# Mutating a minibinder against ribonuclease H

The target was ribonuclease H from Hymenoscyphus, or possibly one domain of it.

Target sequence: MVYLIVAEIDGGCRGNNSKVQERIGAAGVVFRHRWGRKTEYSKFLPAAQDDEPKVTSNRAELEAVILALQKSIRKYERLRDPKPKVVVKISADSNYVVNCLRTWIIKWQENGFIKSNGKPVPNQDLIKQAVRLDKELQGYDTVKVKLRKVPREENTDADGLCNRVMDKNSGSKRN

Starting binder sequence: NLEEFKNFIVIETRNQVYDFLEQNGKEFSSAEKELEELKKKIEKAKSSKEIESLFSSFMKRFFKKQ

Computed backbone of the complex, before any changes:
């Protein structure tokens, strides 16, 4: 028997492009269950302070896949013995995360995270974390992790979750 | 096959219940007796329709109490 863990992820970012220090975001994960139930996980991304990396759509997407992988590891660890074969299916509406974890990582691990133009790969902190979690999860012989880009129309639950998180937390910064 | 469906439903039910308990700060032990009772009923089931009925009834009762 193969057990499916099915997740949609999205990263959201809001703010004026001319004031990147003030941008906020959210990471959203929606696990879809049989019979229509959903389990949502999210993380608010507050505006960066001082030397912290600024919030961007790409960083929010990486935070979302990290969250999905963390929760998938937890779900796998909760399975009773004997554990079934598991396929984790993660859908994102952008190519950035898929490329980071499936295509570009091959060269980056060989060259020390340097882009083709000689500049350091941005977001290395989150990319390395995501890669470690992906390898941990796929290190089980019984687990496969499939990461796919899907059309935006097929990712609306995760997008809506990100918007709700940002809506809720924008008010908390207004003293 | 029926045995694979039994295993799937037991795992799916536990996964959904544990997700709920974790998100609400509740201990998994609070549902272990109920989940084990469901598992035993599913193991004795003779059809997929019976298994679906057991699942649906359990989920309605569990989440209604919450």
């Amino acid at each position: 028997m193969v057990y499916l863990i099915v997740a949609e992820i999205d990263g959201g970012c809001r703010g004026n492009n001319s004031k990147v220090q003030e941008r906020i975001g959210a990471a959203g994960v929606v696990f879809r269950h049989r019979w229509g139930r959903k389990t949502e996980y999210s993380k608010f991304l507050p505006a960066a302070q001082d030397d912290e990396p600024k919030v961007t759509s790409n960083r929010a997407e990486l935070e979302a896949v990290i969250l999905a992988l963390q929760k998938s590891i937890r779900k796998y660890e909760r399975l009773r013995d004997p554990k079934p074969k598991v396929v984790v299916k993660i859908s994102a509406d952008s190519n950035y995360v898929v490329n980071c974890l499936r295509t570009w990582i091959i060269k980056w691990q060989e060259n020390g995270f340097i882009k083709s133009n000689g500049k350091p790969v941005p977001n290395q902190d989150l990319i390395k974390q995501a890669v470690r979690l992906d390898k941990e999860l796929q290190g089980y012989d019984t687990v496969k992790v499939k990461l796919r880009k899907v059309p935006r129309e097929e990712n609306t639950d995760a997008d809506g979750l990100c918007n709700r998180v940002m809506d809720k937390n924008s008010g908390s910064k207004r003293n | 096959n029926l045995e694979e469906f039994k295993n799937f439903i037991v795992i799916e039910t536990r996964n959904q219940v544990y997700d709920f308990l974790e998100q609400n700060g509740k201990e998994f032990s609070s549902a272990e007796k109920e989940l084990e009772e469901l598992k035993k009923k599913i193991e004795k089931a003779k059809s997929s329709k019976e298994i679906e009925s057991l699942f649906s009834s359990f989920m309605k009762r569990f989440f209604k109490k919450q």

All structures and effects on binding were computed predictions, not experimental measurements.

## The first loop and the flank facing target R78 and R80

Round 1 introduced E27P, which was predicted to improve binding and became the reference, the design to beat and build on. Neither residue at this binder loop position held a target contact. Proline may have stiffened the loop, but the interface offered no explanation.

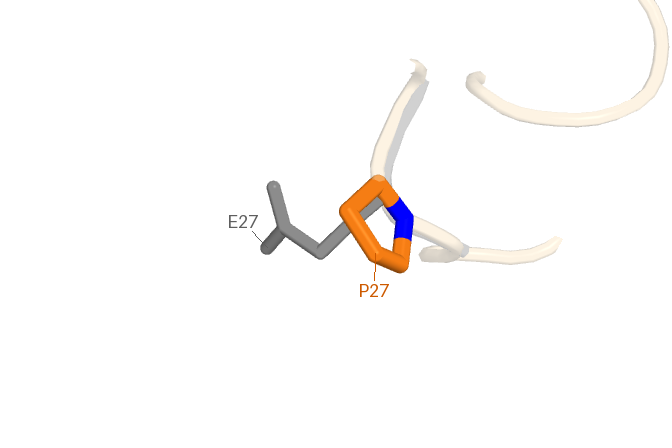
E27P has no target residue near enough to draw; close-ups show old side chains in gray, new ones in orange and target residues in blue. Dashes in these pictures mark polar contacts in a single prediction; the text goes by what most predictions agree on, which may be fewer bonds.

Round 2 combined R14K and Y18N in helix 1, and predicted affinity fell sharply. R14 had rested against target R80 despite their like charges, and Y18 against target R78. The variant could not be placed reliably, leaving its contacts unknown.

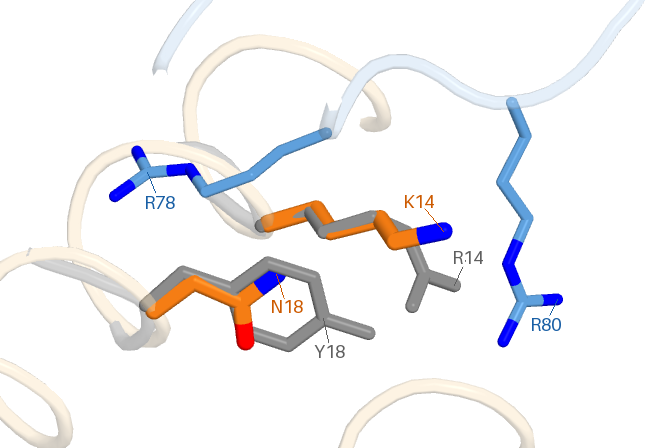
R14K and Y18N are overlaid on the earlier pose beside target R78 and R80.

In round 3, E32D in helix 2 was predicted to be deleterious. The salt bridge to target R80 disappeared, probably because aspartate has a shorter reach. A new hydrogen bond from binder Y18 to that arginine apparently did not compensate.

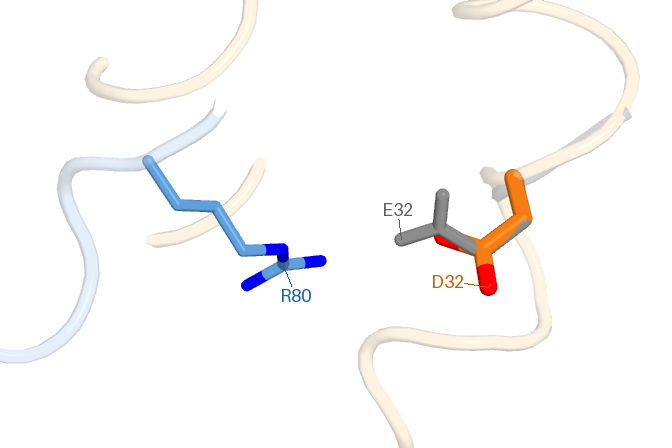
E32D is shown with target R80.

## Around the target's N-terminus

Round 4 paired F8V with E32D, and the variant was predicted to bind better. On helix 1, F8 had lain against target Y3 and R34, whereas valine met target M1. Binder N7 also reached M1, and binder I9 and E12 settled against target R34, although E12 lost hydrogen bonds. Since E32D alone had been unfavorable, F8V probably supplied the gain, perhaps by letting the helix sit closer. Both mutations were kept.

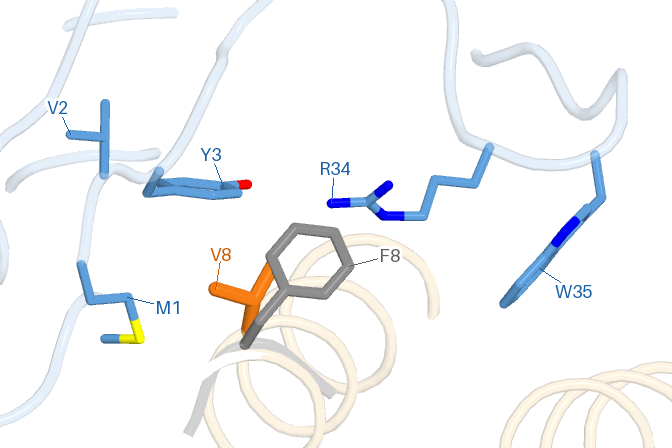
F8V is shown near target M1, Y3 and R34.

Round 5 tried V8T and F55Q, a pair predicted to be neutral and not retained. Threonine, similar in shape to valine, still touched target M1. On helix 3, glutamine preserved the contact with target W35 but not with R37.

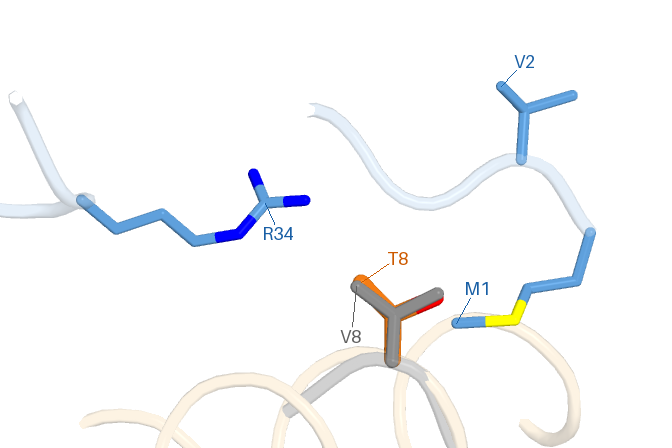
V8T is shown with target M1, V2 and R34.

With I11A and F28P in round 6, predicted affinity rose, and both entered the reference. Alanine on helix 1 kept contact with target Y3 but released M1, while proline in helix 2 gave up the packing on target R78. Binder V8 now reached target Y3, and binder N15 engaged target K75. Smaller side chains may have let helix 1 resettle, but neither mutation was tested alone.

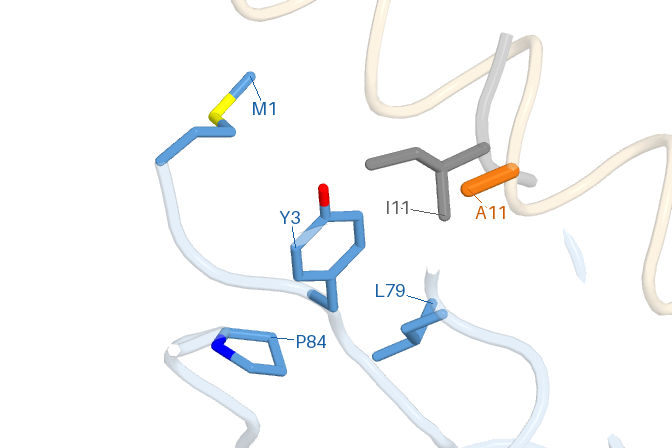
I11A is shown among target M1, Y3, L79 and P84.

## Helices 1 and 3 along the target's strands and neighboring helix

Round 7 combined I9S, Q23M and M59R, which were predicted to impair binding severely. On helix 1, I9 had contacted target R34 and W35, and Q23 had hydrogen-bonded to the backbone of target E40. On helix 3, M59 had leaned on target R37, which an arginine might repel. No dependable pose emerged to distinguish these possible causes.

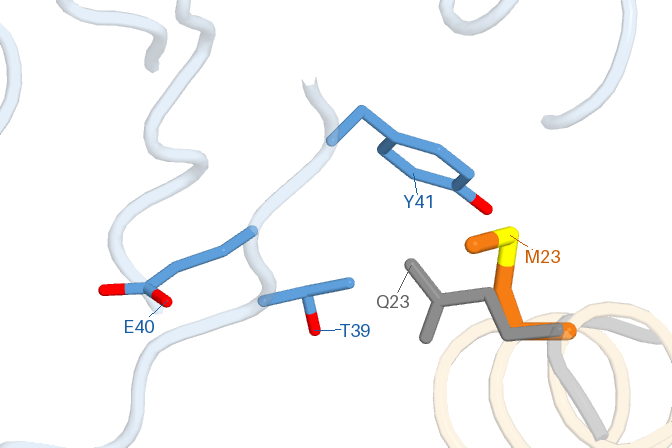
Q23M is overlaid on the earlier pose beside target T39, E40 and Y41.

The round 8 variant, Y18N with E34D, was predicted to bind worse. Binder position 34, in helix 2, made no lasting target contact with either residue, so Y18N was the likelier cause. Asparagine still touched target R78, but offered less surface than an aromatic ring.

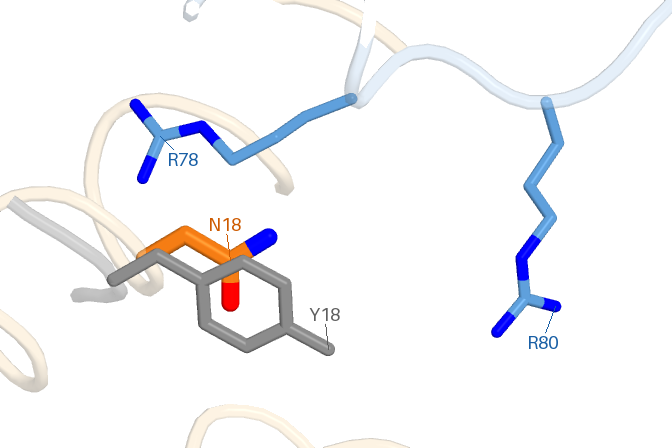
Y18N is shown with target R78 and R80.

In round 9, F5L and F55Y left predicted affinity about unchanged, and the reference stood. Tyrosine reproduced the contacts of F55 with target W35 and R37. Leucine on helix 1 only grazed target R34, whereas F5 had packed against R34 and W35, suggesting that this ring was dispensable.

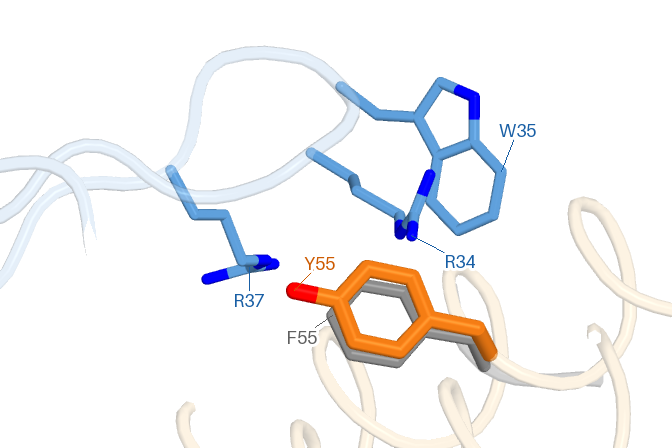
F55Y is shown with target R34, W35 and R37.

Round 10 joined V8F to Y18N and was predicted to be strongly deleterious. V8 had fitted against target M1 and Y3, and Y18 against target R78, but the variant had no trustworthy placement. The drop exceeded that of round 8, consistent with a preference for a small side chain at binder position 8.

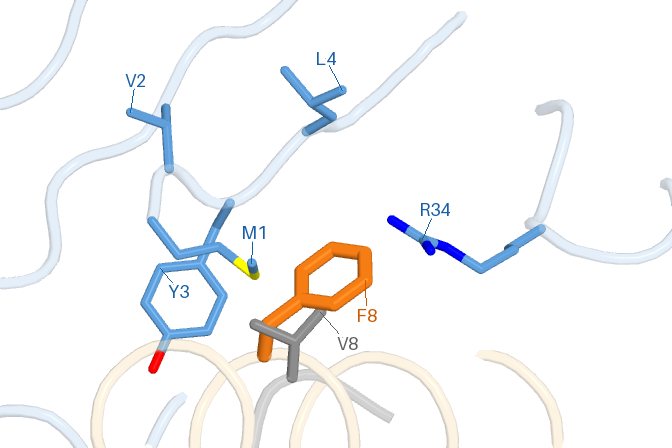
V8F is shown near target M1, Y3 and R34.

## Helix 1 across target H33 to Y41

Round 11 tested Q23A alone, and predicted affinity fell steeply. Glutamine had hydrogen-bonded to the backbone of target E40 and packed against Y41; alanine did neither. The long amide side chain probably anchored this end of the helix to the target's strand.

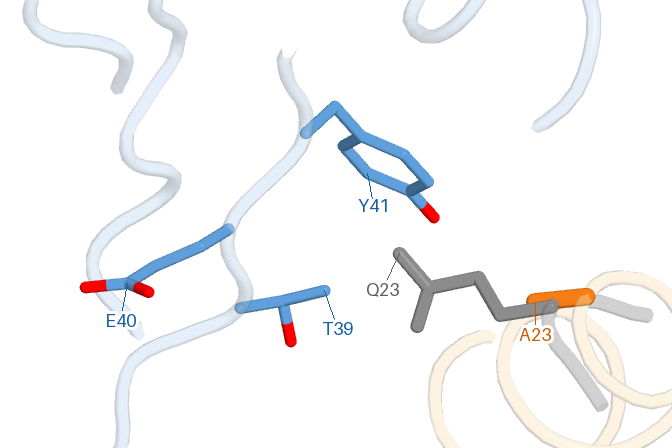
Q23A is shown with target T39, E40 and Y41.

Q16G, in round 12, was predicted to impair binding greatly. Glutamine had rested on target H33, which glycine scarcely reached, and binder V8, E12 and F55 also lost packing contacts. Glycine may have both left a gap and loosened the helix.

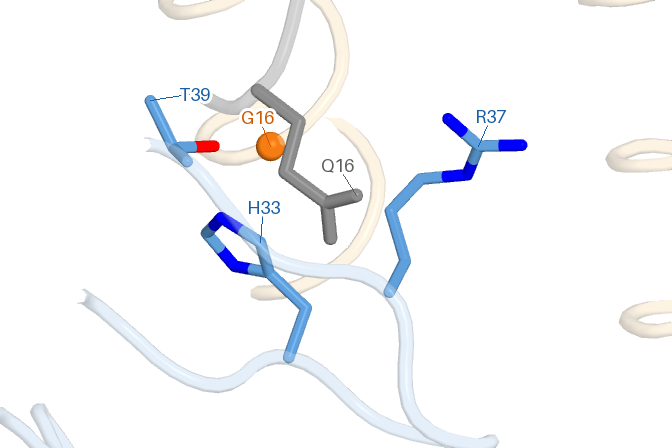
Q16G is shown with target H33, R37 and T39.

Round 13 brought D19Q and M59E, and the design was predicted to bind far worse. D19 had formed salt bridges with target K75 and R78. Uncharged glutamine lost them, and its hydrogen bond went to target T39 instead of Y41. E59 gained a salt bridge to target R37, so the missing charge at position 19 was the more plausible cause, though it was not isolated.

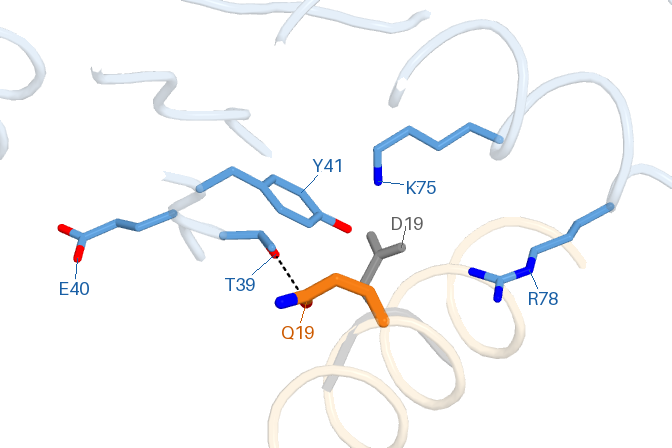
D19Q is shown among target T39, Y41, K75 and R78.

## The target's basic helix and adjoining strands

In round 14, N15L, E22D and F63H were together predicted to be beneficial, and all were carried forward. On helix 1, leucine gave up the hydrogen bonds of N15 to target K75 and R78, but still packed against both and added L79. D22 retained the salt bridges to target R74 and R78, while position 63 on helix 3 still only brushed target R37. Nonpolar packing by L15 was a reasonable explanation, although the mutations could not be separated.

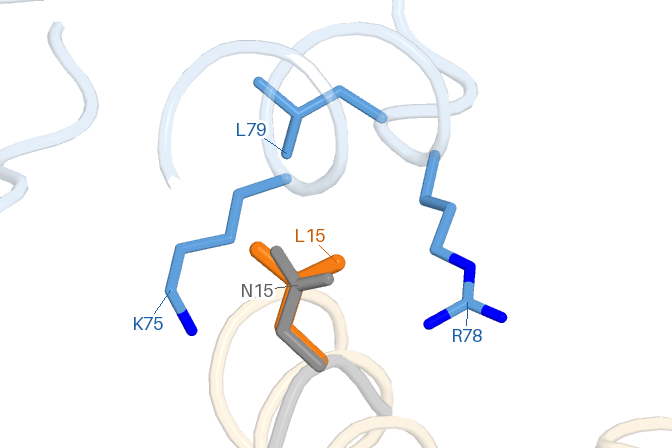
N15L is shown with target K75, R78 and L79.

Round 15 tried D19F and D32E, and predicted affinity dropped sharply. D19 had made a salt bridge to target K75 and a hydrogen bond to Y41, neither of which a phenyl ring can supply. D32 had hardly met target R80, so suspicion fell on D19F, but no reliable pose was available to check this.

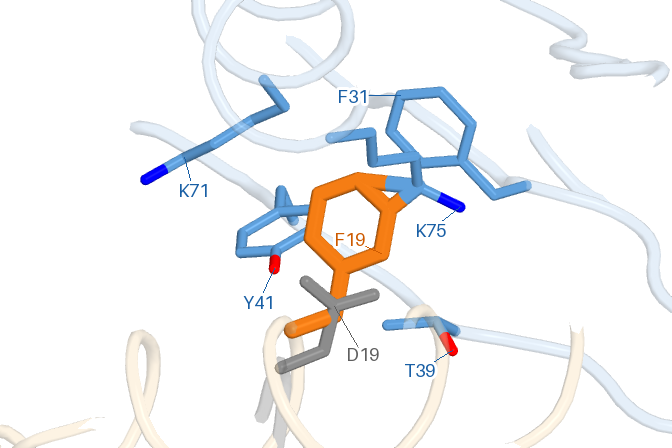
D19F is shown near target T39, Y41 and K75.

R14W and Y18D, in round 16, were predicted to impair binding. Tryptophan stayed against target R80 but lost the hydrogen bond from R14 to the backbone of target R78. Aspartate exchanged the tyrosine's hydrogen bond to target R80 for salt bridges with R74 and R78, while binder D22 lost its own bridge to R78. The neighboring acids may have competed for that arginine.

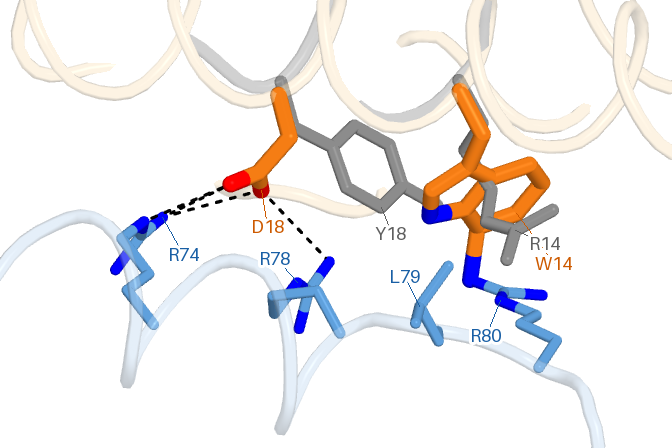
Y18D and R14W are shown with target R74, R78, L79 and R80.

Round 17 combined F5L, L15I and F55E, a set predicted to be strongly deleterious. L5 lost contact with target W35, as had been tolerated in round 9. I15 kept the partners of leucine, and E55 still touched target W35 while forming a salt bridge with R37. These contacts did not explain so large a fall.

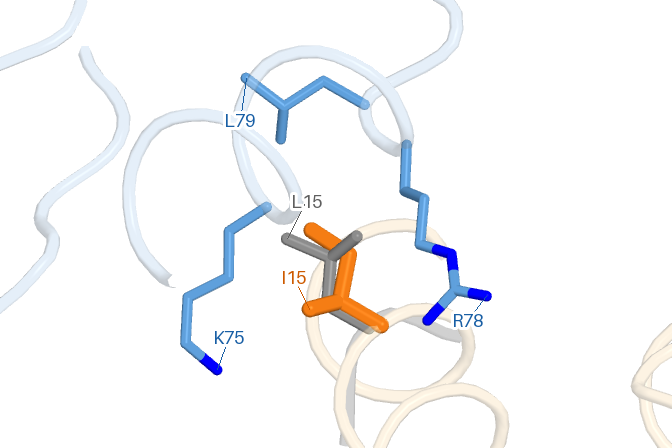
L15I is shown with target K75, R78 and L79.

With E4Y and Q16L in round 18, predicted affinity fell. Early in helix 1, tyrosine packed against target M1, which E4 had only skimmed, and hydrogen-bonded to the backbone of target V2. Leucine stayed on target H33 but lost the glutamine's hydrogen bond to R37, which may have outweighed those gains.

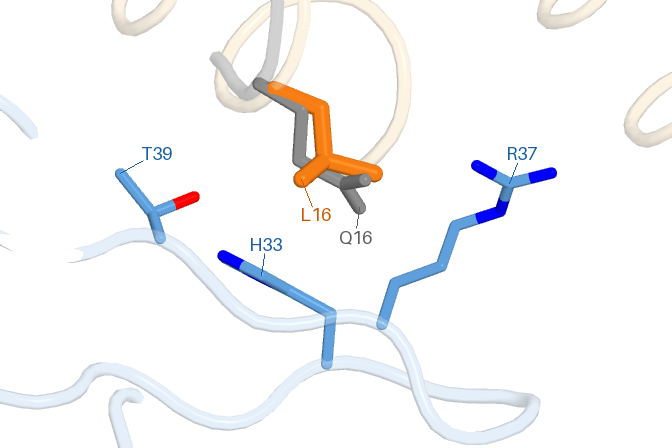
Q16L is shown with target H33, R37 and T39.

## The whole interface

The best design was the reference from round 14, carrying F8V, I11A, N15L, E22D, E27P, F28P, E32D and F63H. It was predicted to bind far better than the starting design, and its interface was modelled with confidence.

Final binder sequence: NLEEFKNVIVAETRLQVYDFLDQNGKPPSSADKELEELKKKIEKAKSSKEIESLFSSFMKRFHKKQ

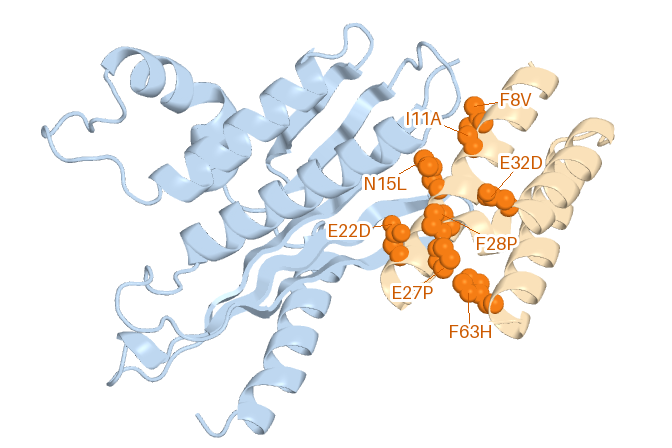
The final complex is shown with the target in pale blue, the binder in pale orange and the side chains that differ from the start as orange spheres.

The predictions favored an interface carried by binder helix 1. Its polar anchors were Q16 against target H33 and R37, Q23 against the target's E40 backbone and Y41, and probably an acid at position 19 beside target K75. Along the target's basic helix, the preferred binder combination was leucine at 15, an acid at 22, and arginine and tyrosine at 14 and 18. Near the target's N-terminus, small side chains such as valine at 8 and alanine at 11 fared well, as did proline at 27 in the binder's loop. Helix 3 added packing on target W35 and R37, with binder position 55 tolerating phenylalanine, tyrosine or glutamine.

The predictions disfavored trimming Q16 or Q23 and, on evidence from combined mutations, a bulky ring at 8, a short polar residue at 18 or an uncharged one at 19. Although this target surface was rich in arginine, variants that gained salt bridges through acids at binder positions 18, 55 or 59 were all predicted to bind worse, so added charge pairing did not guarantee a better design.